# Side-chain swaps in a minibinder against a RiboL-PSP-HEPN domain-containing protein

We begin with a 71-residue minibinder that lays two helices and their connecting loop against a largely helical target, a RiboL-PSP-HEPN domain-containing protein from Gammaproteobacteria. Every structure and outcome here is a computed prediction, plausible but untested by experiment.

Target: MSMDWYEAEQEQAYSEFIDSLAAELYDEHKEQAIAEFVSERLASYYKTHAHMAEDAITFLKKSQSLQDSEPTASLIFSSTVTEVLLKSVLLKPIVYGLVHTESLAELISTVLVKQAGIDRFKELVFGILEHHIHFESGISNYCREGADVPLWKEREGIQVLRNKVLHQAKTCNKYDAERSLGVAMAFINLTNLLLSSIGLKFSKGGLLVSE

Starting design: MSEKEKKQVEEMIRFLRRFLKIKKLISPDSWVFKGANEIADFLFELLAVLAKGSEYAEEVKKLKEEINKNN

This is the structural model for those sequences.
């Protein structure tokens, strides 16, 4: 089939919504209406992709089991969890909400995130998290439990270390592996808070279900 | 250009035209604006490569000027 009728119907609905905003709403309500439309598209995406996080949860369990005996391997698994959460569980659904056609959202998710890295889309990630979660001093200053360094900075450091392990055959110690696992757990917790705000949660094994 | 590349370019242009409409409706300080702007900037980088010398090159140039004019 050369055209997905579902994508065509979604594209038309989004166009009609935007045209209605331009014609019918006062300026002070337009931003809220757009944000609510994006949030509804986000929730719809999660409901139609309930299995999307299961592999990440499997990797998390592997990281936990390896932490004491194989800290370098443990770090690879947990840092991969962090990458999958940010790119596939957070960024991709946000992009779908903004562009609303699945084919374009898939293109952006596949090409831009792989080539540009997650740091290029920091405003998208921070924006959606702050829209659904209250942070006392913003996500950029948020520290996971037990840490005095912002979570986003910890993620950057773990990414650098992961790259050294993968490309230079470096090893890491137990403390690096523990920090990487802690970072992955923190992003899982933030993802759960976002999901809870739209009536969803992770069940055992990473399946997305209604609360 | 291949047929796949033409479809990708046209989808990117469609997003950019919608972004141009959205820019008129929301504050540049909103996260929706900032996030869509990050996407638009990256799409223009891809289009500079994919659409160079093609039938789409002039339309892309016009869109970039239009979006930057409303910043």
């Amino acid at each position: 089939m050369s055209m997905d009728w579902y994508e065509a119907e979604q594209e038309q609905a989004y166009s009609e919504f935007i045209d209605s905003l331009a014609a019918e709403l006062y300026d002070e309500h337009k931003e809220q209406a757009i944000a609510e439309f994006v949030s509804e598209r986000l929730a719809s995406y999660y409901k139609t992709h309930a299995h999307m996080a299961e592999d990440a949860i499997t990797f998390l369990k592997k990281s936990q089991s390896l932490q004491d005996s194989e800290p370098t391997a443990s770090l690879i698994f947990s840092s991969t969890v962090t990458e999958v959460l940010l790119k596939s569980v957070l960024l991709k659904p946000i992009v779908y909400g903004l562009v609303h056609t699945e084919s374009l959202a898939e293109l952006i998710s596949t090409v831009l995130v792989k080539q540009a890295g997650i740091d290029r889309f920091k405003e998208l990630v921070f924006g959606i998290l702050e829209h659904h979660i209250h942070f006392e001093s913003g996500i950029s200053n948020y520290c996971r439990e037990g840490a005095d360094v912002p979570l986003w900075k910890e993620r950057e450091g773990i990414q650098v270390l992961r790259n050294k392990v993968l490309h230079q055959a470096k090893t890491c110690n137990k403390y690096d592996a523990e920090r990487s696992l802690g970072v992955a757990m923190a992003f899982i917790n933030l993802t759960n808070l976002l999901l809870s705000s739209i009536g969803l949660k992770f069940s055992k094994g990473g399946l997305l279900v209604s609360e | 250009m291949s047929e796949k590349e033409k479809k990708q370019v046209e989808e990117m242009i469609r997003f950019l035209r919608r972004f141009l409409k959205i820019k008129k409706l929301i504050s540049p300080d909103s996260w929706v604006f900032k996030g869509a702007n990050e996407i638009a900037d990256f799409l223009f980088e891809l289009l500079a490569v994919l659409a160079k010398g093609s039938e789409y090159a002039e339309e892309v140039k016009k869109l970039k000027e239009e979006i930057n004019k409303n910043n």

On the binder's first helix, Phe15 rests against target Val99 and Leu104, while Arg14 and Arg18 pair with target Glu11. The loop crosses target Glu31. On the second helix, Ile39, Phe42 and Leu43 cover a mostly hydrophobic surface, and Glu45 forms a salt bridge with target Arg120.

1. We start with p.Ile26Leu, which likely makes a better binder than the starting design. Isoleucine at this loop position touches target Glu31; leucine also reaches target Ile34. Moving the branch farther from the backbone may improve the fit, and this design becomes the current lead.

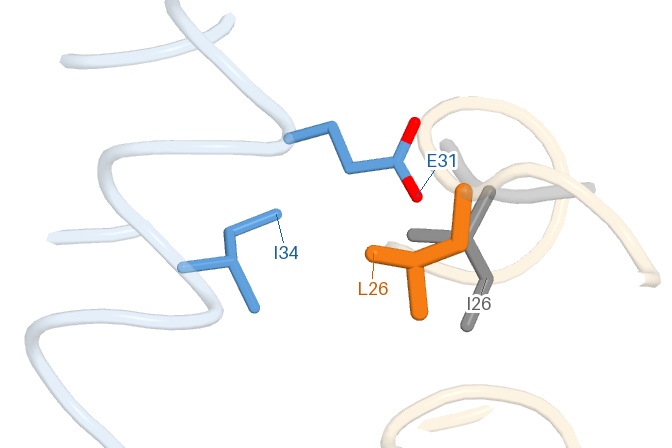
Here is p.Ile26Leu, old side chain gray and new one orange, with target Glu31 and Ile34 in blue. These views use one predicted model apiece and draw its polar contacts as dashes; the text goes by what most predictions agree on, which may be fewer bonds.

2. For the p.Lys7Arg/p.Gly35Glu/p.Leu46Trp design, binding probably deteriorates sharply. The binder cannot be placed reliably, so we have no new contacts to inspect. In the lead, Gly35 grazes target Leu98 and Leu124, and Leu46 grazes target Val111. A charge or a bulky ring may fit badly in those hydrophobic spots.

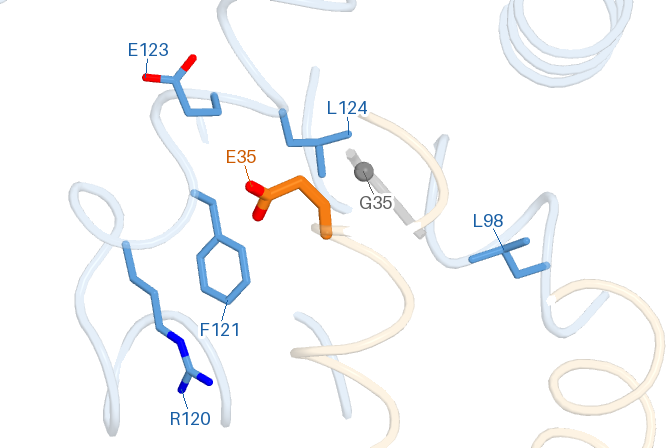
The p.Gly35Glu swap appears with target Leu98, Phe121, Glu123 and Leu124.

3. With p.Ile22Val/p.Ser30Asp/p.Phe42Leu, the prediction is a loss in affinity. Shortening residue 22 gives up target Ile18, and Leu42 loses target Ile108 and Phe121. In the loop, Asp30 replaces a hydrogen bond to target Glu31 with a nearby like charge. Lost packing and repulsion could both contribute, but this design cannot separate them.

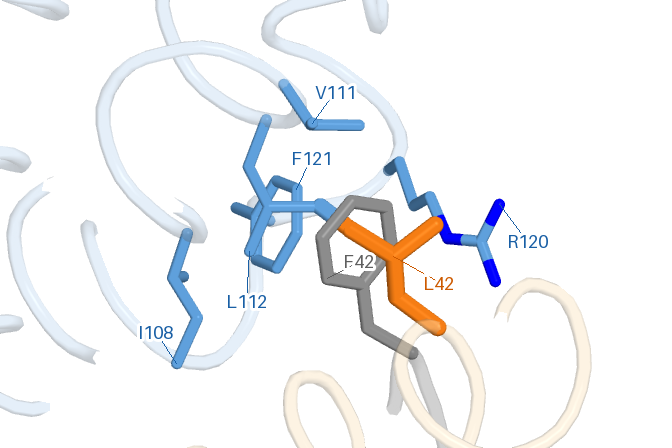
We see p.Phe42Leu among target Ile108, Val111, Arg120 and Phe121.

4. Alone, p.Lys7Arg is likely on par with the current lead. Lysine, on the first helix, forms salt bridges with target Asp4 and Glu7, whereas arginine finds no lasting partner. Those bridges look dispensable, which points to the other swaps as the trouble in design 2.

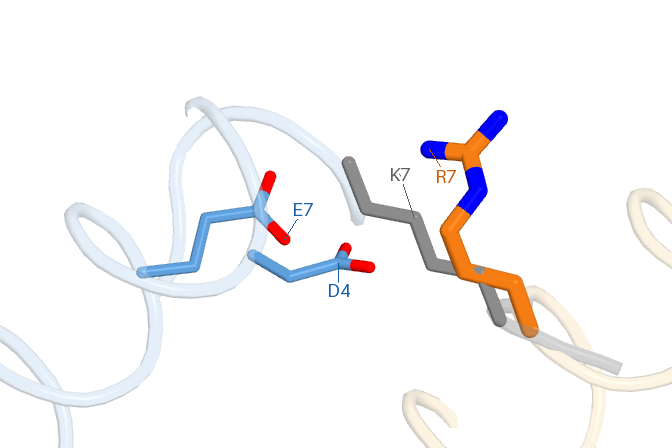
The p.Lys7Arg swap is drawn with target Asp4 and Glu7.

5. For p.Glu11Asp, binding probably persists unchanged. The shorter acid keeps the hydrogen bond to target Ser103 and no longer sits near target Glu7, though easing that repulsion brings no evident benefit. We keep the glutamate.

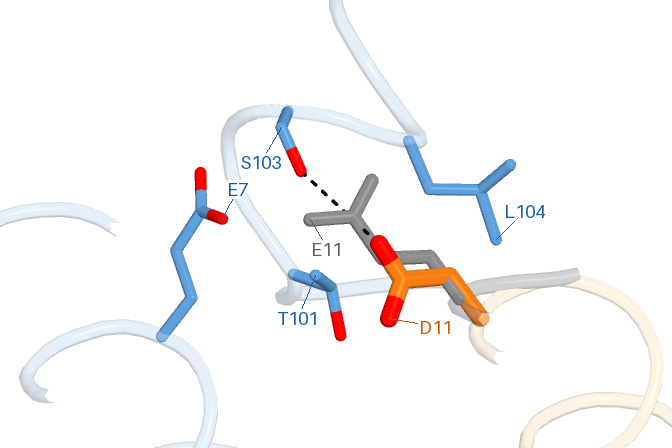
Here is p.Glu11Asp with target Glu7, Thr101 and Ser103.

6. The p.Leu25Tyr design shows a computed gain in affinity. At the end of the first helix, leucine lies against target Lys30 and Ile34. Tyrosine retains both and adds target Leu21, so its broad ring plausibly covers more surface. It joins Leu26 in the current lead.

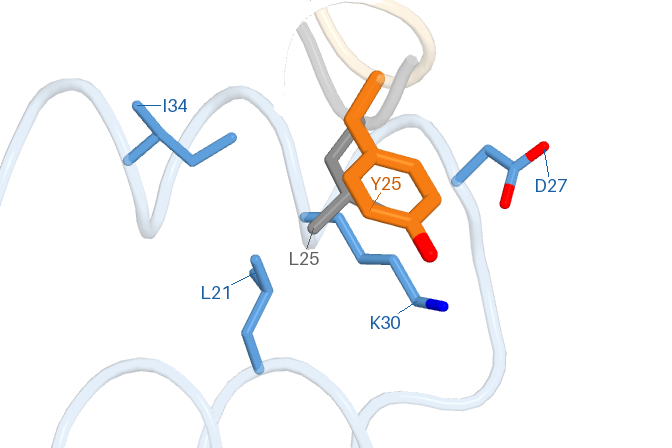
The p.Leu25Tyr swap appears with target Leu21, Lys30 and Ile34.

7. Together, p.Phe15Glu/p.Trp31Phe/p.Glu38Ile likely give a better binder than the current lead. Glu15 preserves phenylalanine's contact with target Val99 and Leu104 and adds hydrogen bonds to the target loop at His100 and Thr101. Phe31 stays on target Ile128, trading Val38 and His131 for Gly127. Where Glu38 only skimmed the target, Ile38 settles against its Phe121, Glu123 and Leu124. A polar group at the loop and a hydrocarbon at the hydrophobic patch both make chemical sense, but we cannot credit any single swap. All three carry forward.

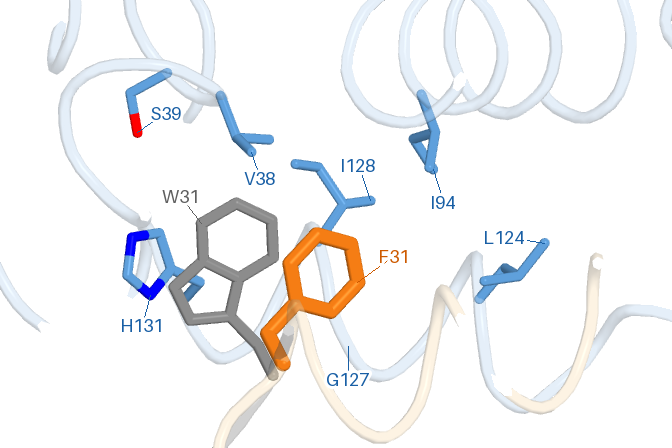
We see p.Trp31Phe with target Val38, Gly127, Ile128 and His131.

8. For p.Met12Arg/p.Arg18Asn/p.Lys21Asn, binding probably weakens greatly. Residue 12 shifts from target Leu104 to Leu107, and residue 18 leaves target Tyr14, His100 and Thr101 for Glu11. Asn21 gains hydrogen bonds to target Ser15 and Asp19, yet binder Glu11 and Glu15 both lose contacts. The first helix seems to loosen its hold around the target loop.

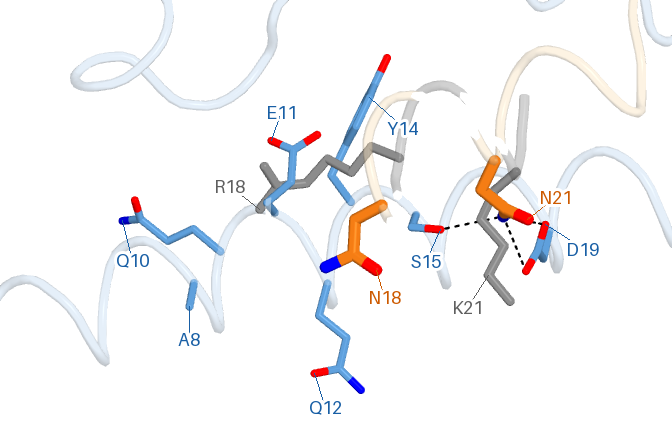
The p.Arg18Asn/p.Lys21Asn swaps are drawn with target Glu11, Tyr14, Ser15 and Asp19.

9. With p.Arg14Leu/p.Leu26Lys/p.Glu45Asp, we get a large loss in predicted affinity. Residue 14 had little contact to lose, and Asp45 still pairs with target Arg120. Lys26, however, loses target Ile34, as does its neighbor Tyr25. A charge at this hydrophobic contact is a reasonable suspect, though it is not tested alone.

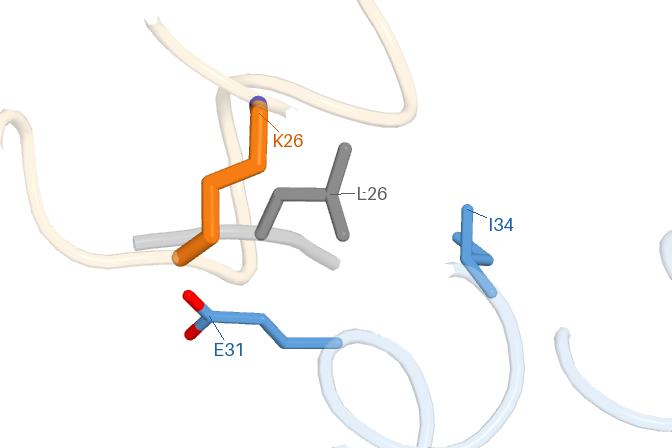
Here is p.Leu26Lys with target Glu31 and Ile34.

10. The p.Arg14Gly/p.Ile38Leu/p.Phe42Val design likely matches the current lead. Gly14 makes no stable contact. Leu38 keeps target Phe121, Val42 keeps target Ile108 and Val111, and both pick up target Leu112. This repacking may offset the contacts they give up, and the lead stands.

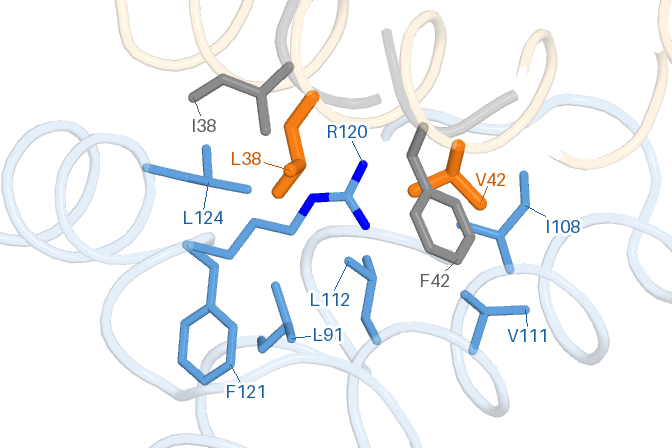
We see p.Ile38Leu/p.Phe42Val among target Ile108, Val111, Leu112 and Phe121.

11. For p.Arg14Leu/p.Phe31Asp/p.Phe42Tyr, binding probably falls steeply. Leu14, like arginine, only brushes target Glu11. Asp31 hydrogen-bonds to target His131 but leaves Gly127 and Ile128, while Tyr42 loses target Arg120. Added polarity on the second helix's hydrophobic face may be the cost, at either position or both.

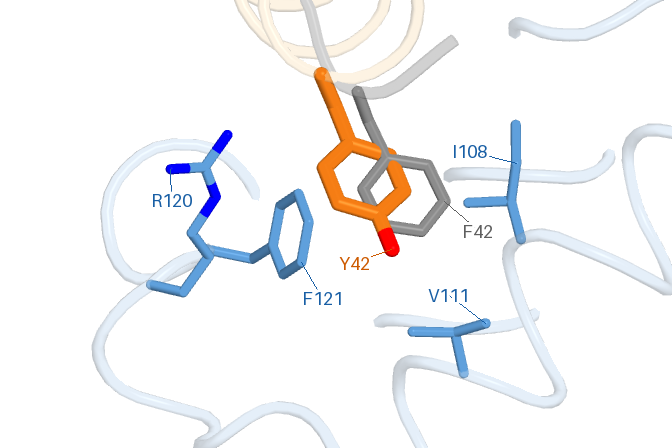
The p.Phe42Tyr swap appears with target Ile108, Val111, Arg120 and Phe121.

12. With p.Arg14His, modelled affinity does not change. Arginine has only a glancing contact with target Glu11, and histidine has no persistent partner, so this first-helix position appears to contribute little.

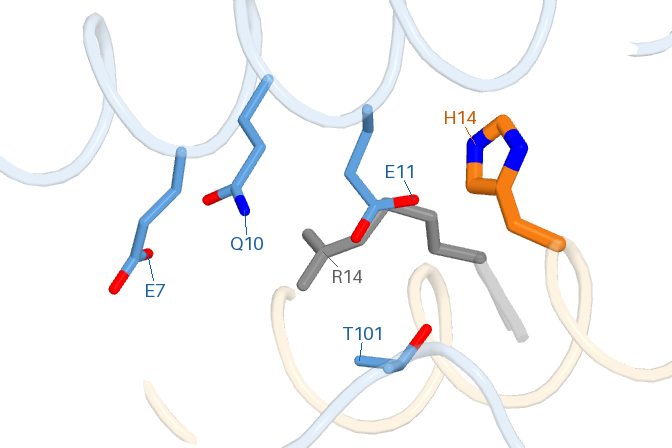
Here is p.Arg14His with target Glu7, Gln10, Glu11 and Thr101.

13. By itself, p.Arg18Asn is likely level with the current lead. Asparagine gives up target His100 and Thr101 but keeps Tyr14 and gains Ile18, while binder Glu15 adds a hydrogen bond to target His100. This swap alone therefore does not account for design 8.

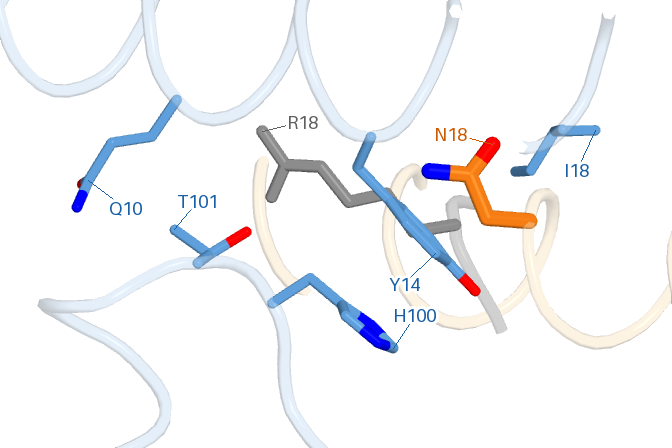
The p.Arg18Asn swap is drawn with target Tyr14, Ile18, His100 and Thr101.

14. For p.Phe42Ala, binding probably deteriorates. The ring spans target Ile108, Val111, Arg120 and Phe121, whereas alanine reaches only Val111. A methyl group presumably leaves this patch underfilled. Hydrogen bonds from the first helix to target Thr101 also disappear.

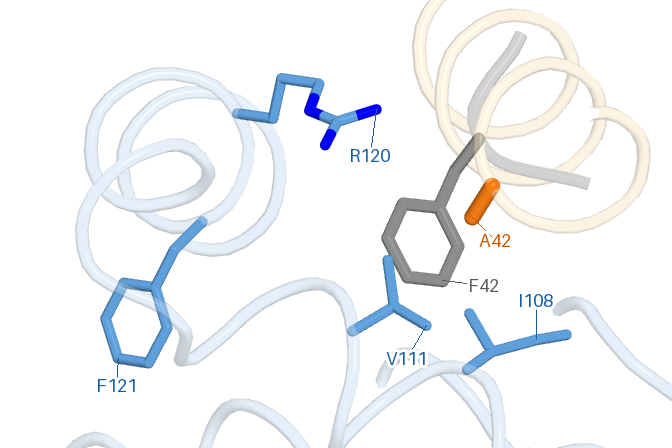
We see p.Phe42Ala with target Ile108, Val111, Arg120 and Phe121.

15. With p.Leu46Met, no change in affinity is expected. Leucine has no consistent target contact, while flexible methionine reaches from the second helix to target Leu107. That extra touch apparently adds too little, and leucine stays.

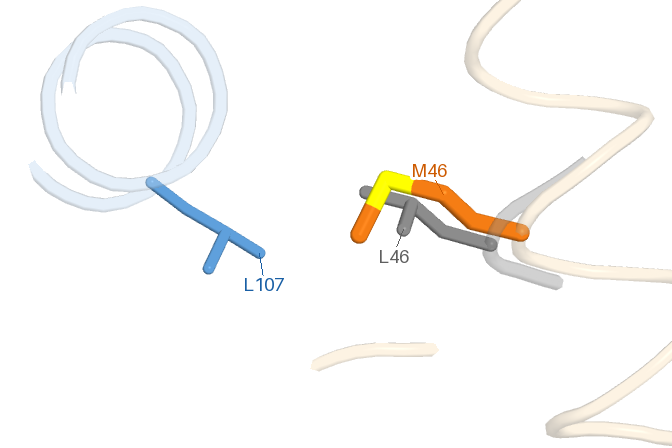
Here is p.Leu46Met beside target Leu107.

16. On its own, p.Phe42Leu likely binds about as well as the current lead. Of the ring's target partners, only Arg120 remains, so these contacts do not explain why leucine fares better than alanine. Its hydrophobic bulk may suffice. Suspicion in design 3 now shifts toward the other swaps, although that design had a different background.

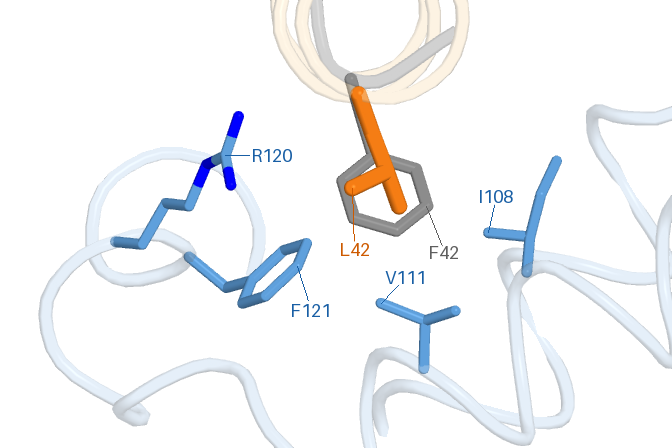
The p.Phe42Leu swap appears with target Ile108, Val111, Arg120 and Phe121.

The best overall is design 7, carrying p.Phe15Glu/p.Leu25Tyr/p.Ile26Leu/p.Trp31Phe/p.Glu38Ile. It is predicted to bind far better than the start, with a confidently modelled interface.

Final design: MSEKEKKQVEEMIRELRRFLKIKKYLSPDSFVFKGANIIADFLFELLAVLAKGSEYAEEVKKLKEEINKNN

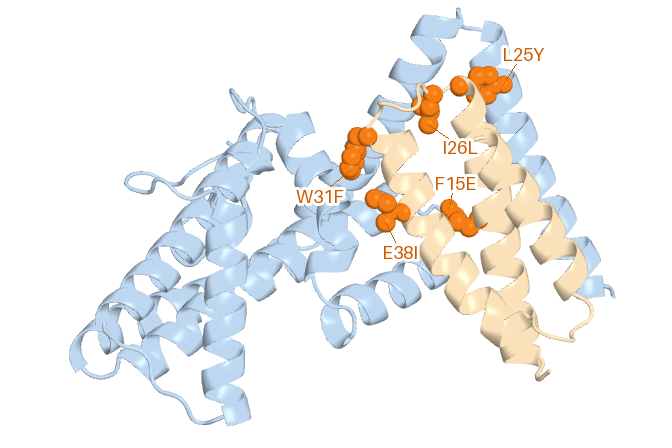
The whole complex shows the target in pale blue and the binder in pale orange, with changed side chains as orange spheres.

So what does this target want? Around its Ile34, the predictions favor tyrosine at binder position 25 and leucine at 26. Facing its Val99–Thr101 loop, they favor a hydrogen-bonding Glu15, at least in company with Phe31 and Ile38. Across its Ile108, Phe121, Leu124 and Ile128, they favor a hydrophobic face built from binder positions 31, 38, 39, 42 and 43, with Glu45 alongside pairing with target Arg120. Binder position 42 appears to need some bulk, though not necessarily a ring, while 7, 11, 14, 18 and 46 tolerate the single swaps tried.

The predictions argue against alanine at 42. More tentatively, since these swaps come in groups, they also discourage introducing charges at binder positions 12, 26, 31 and 35, or an acid at 30 beside target Glu31.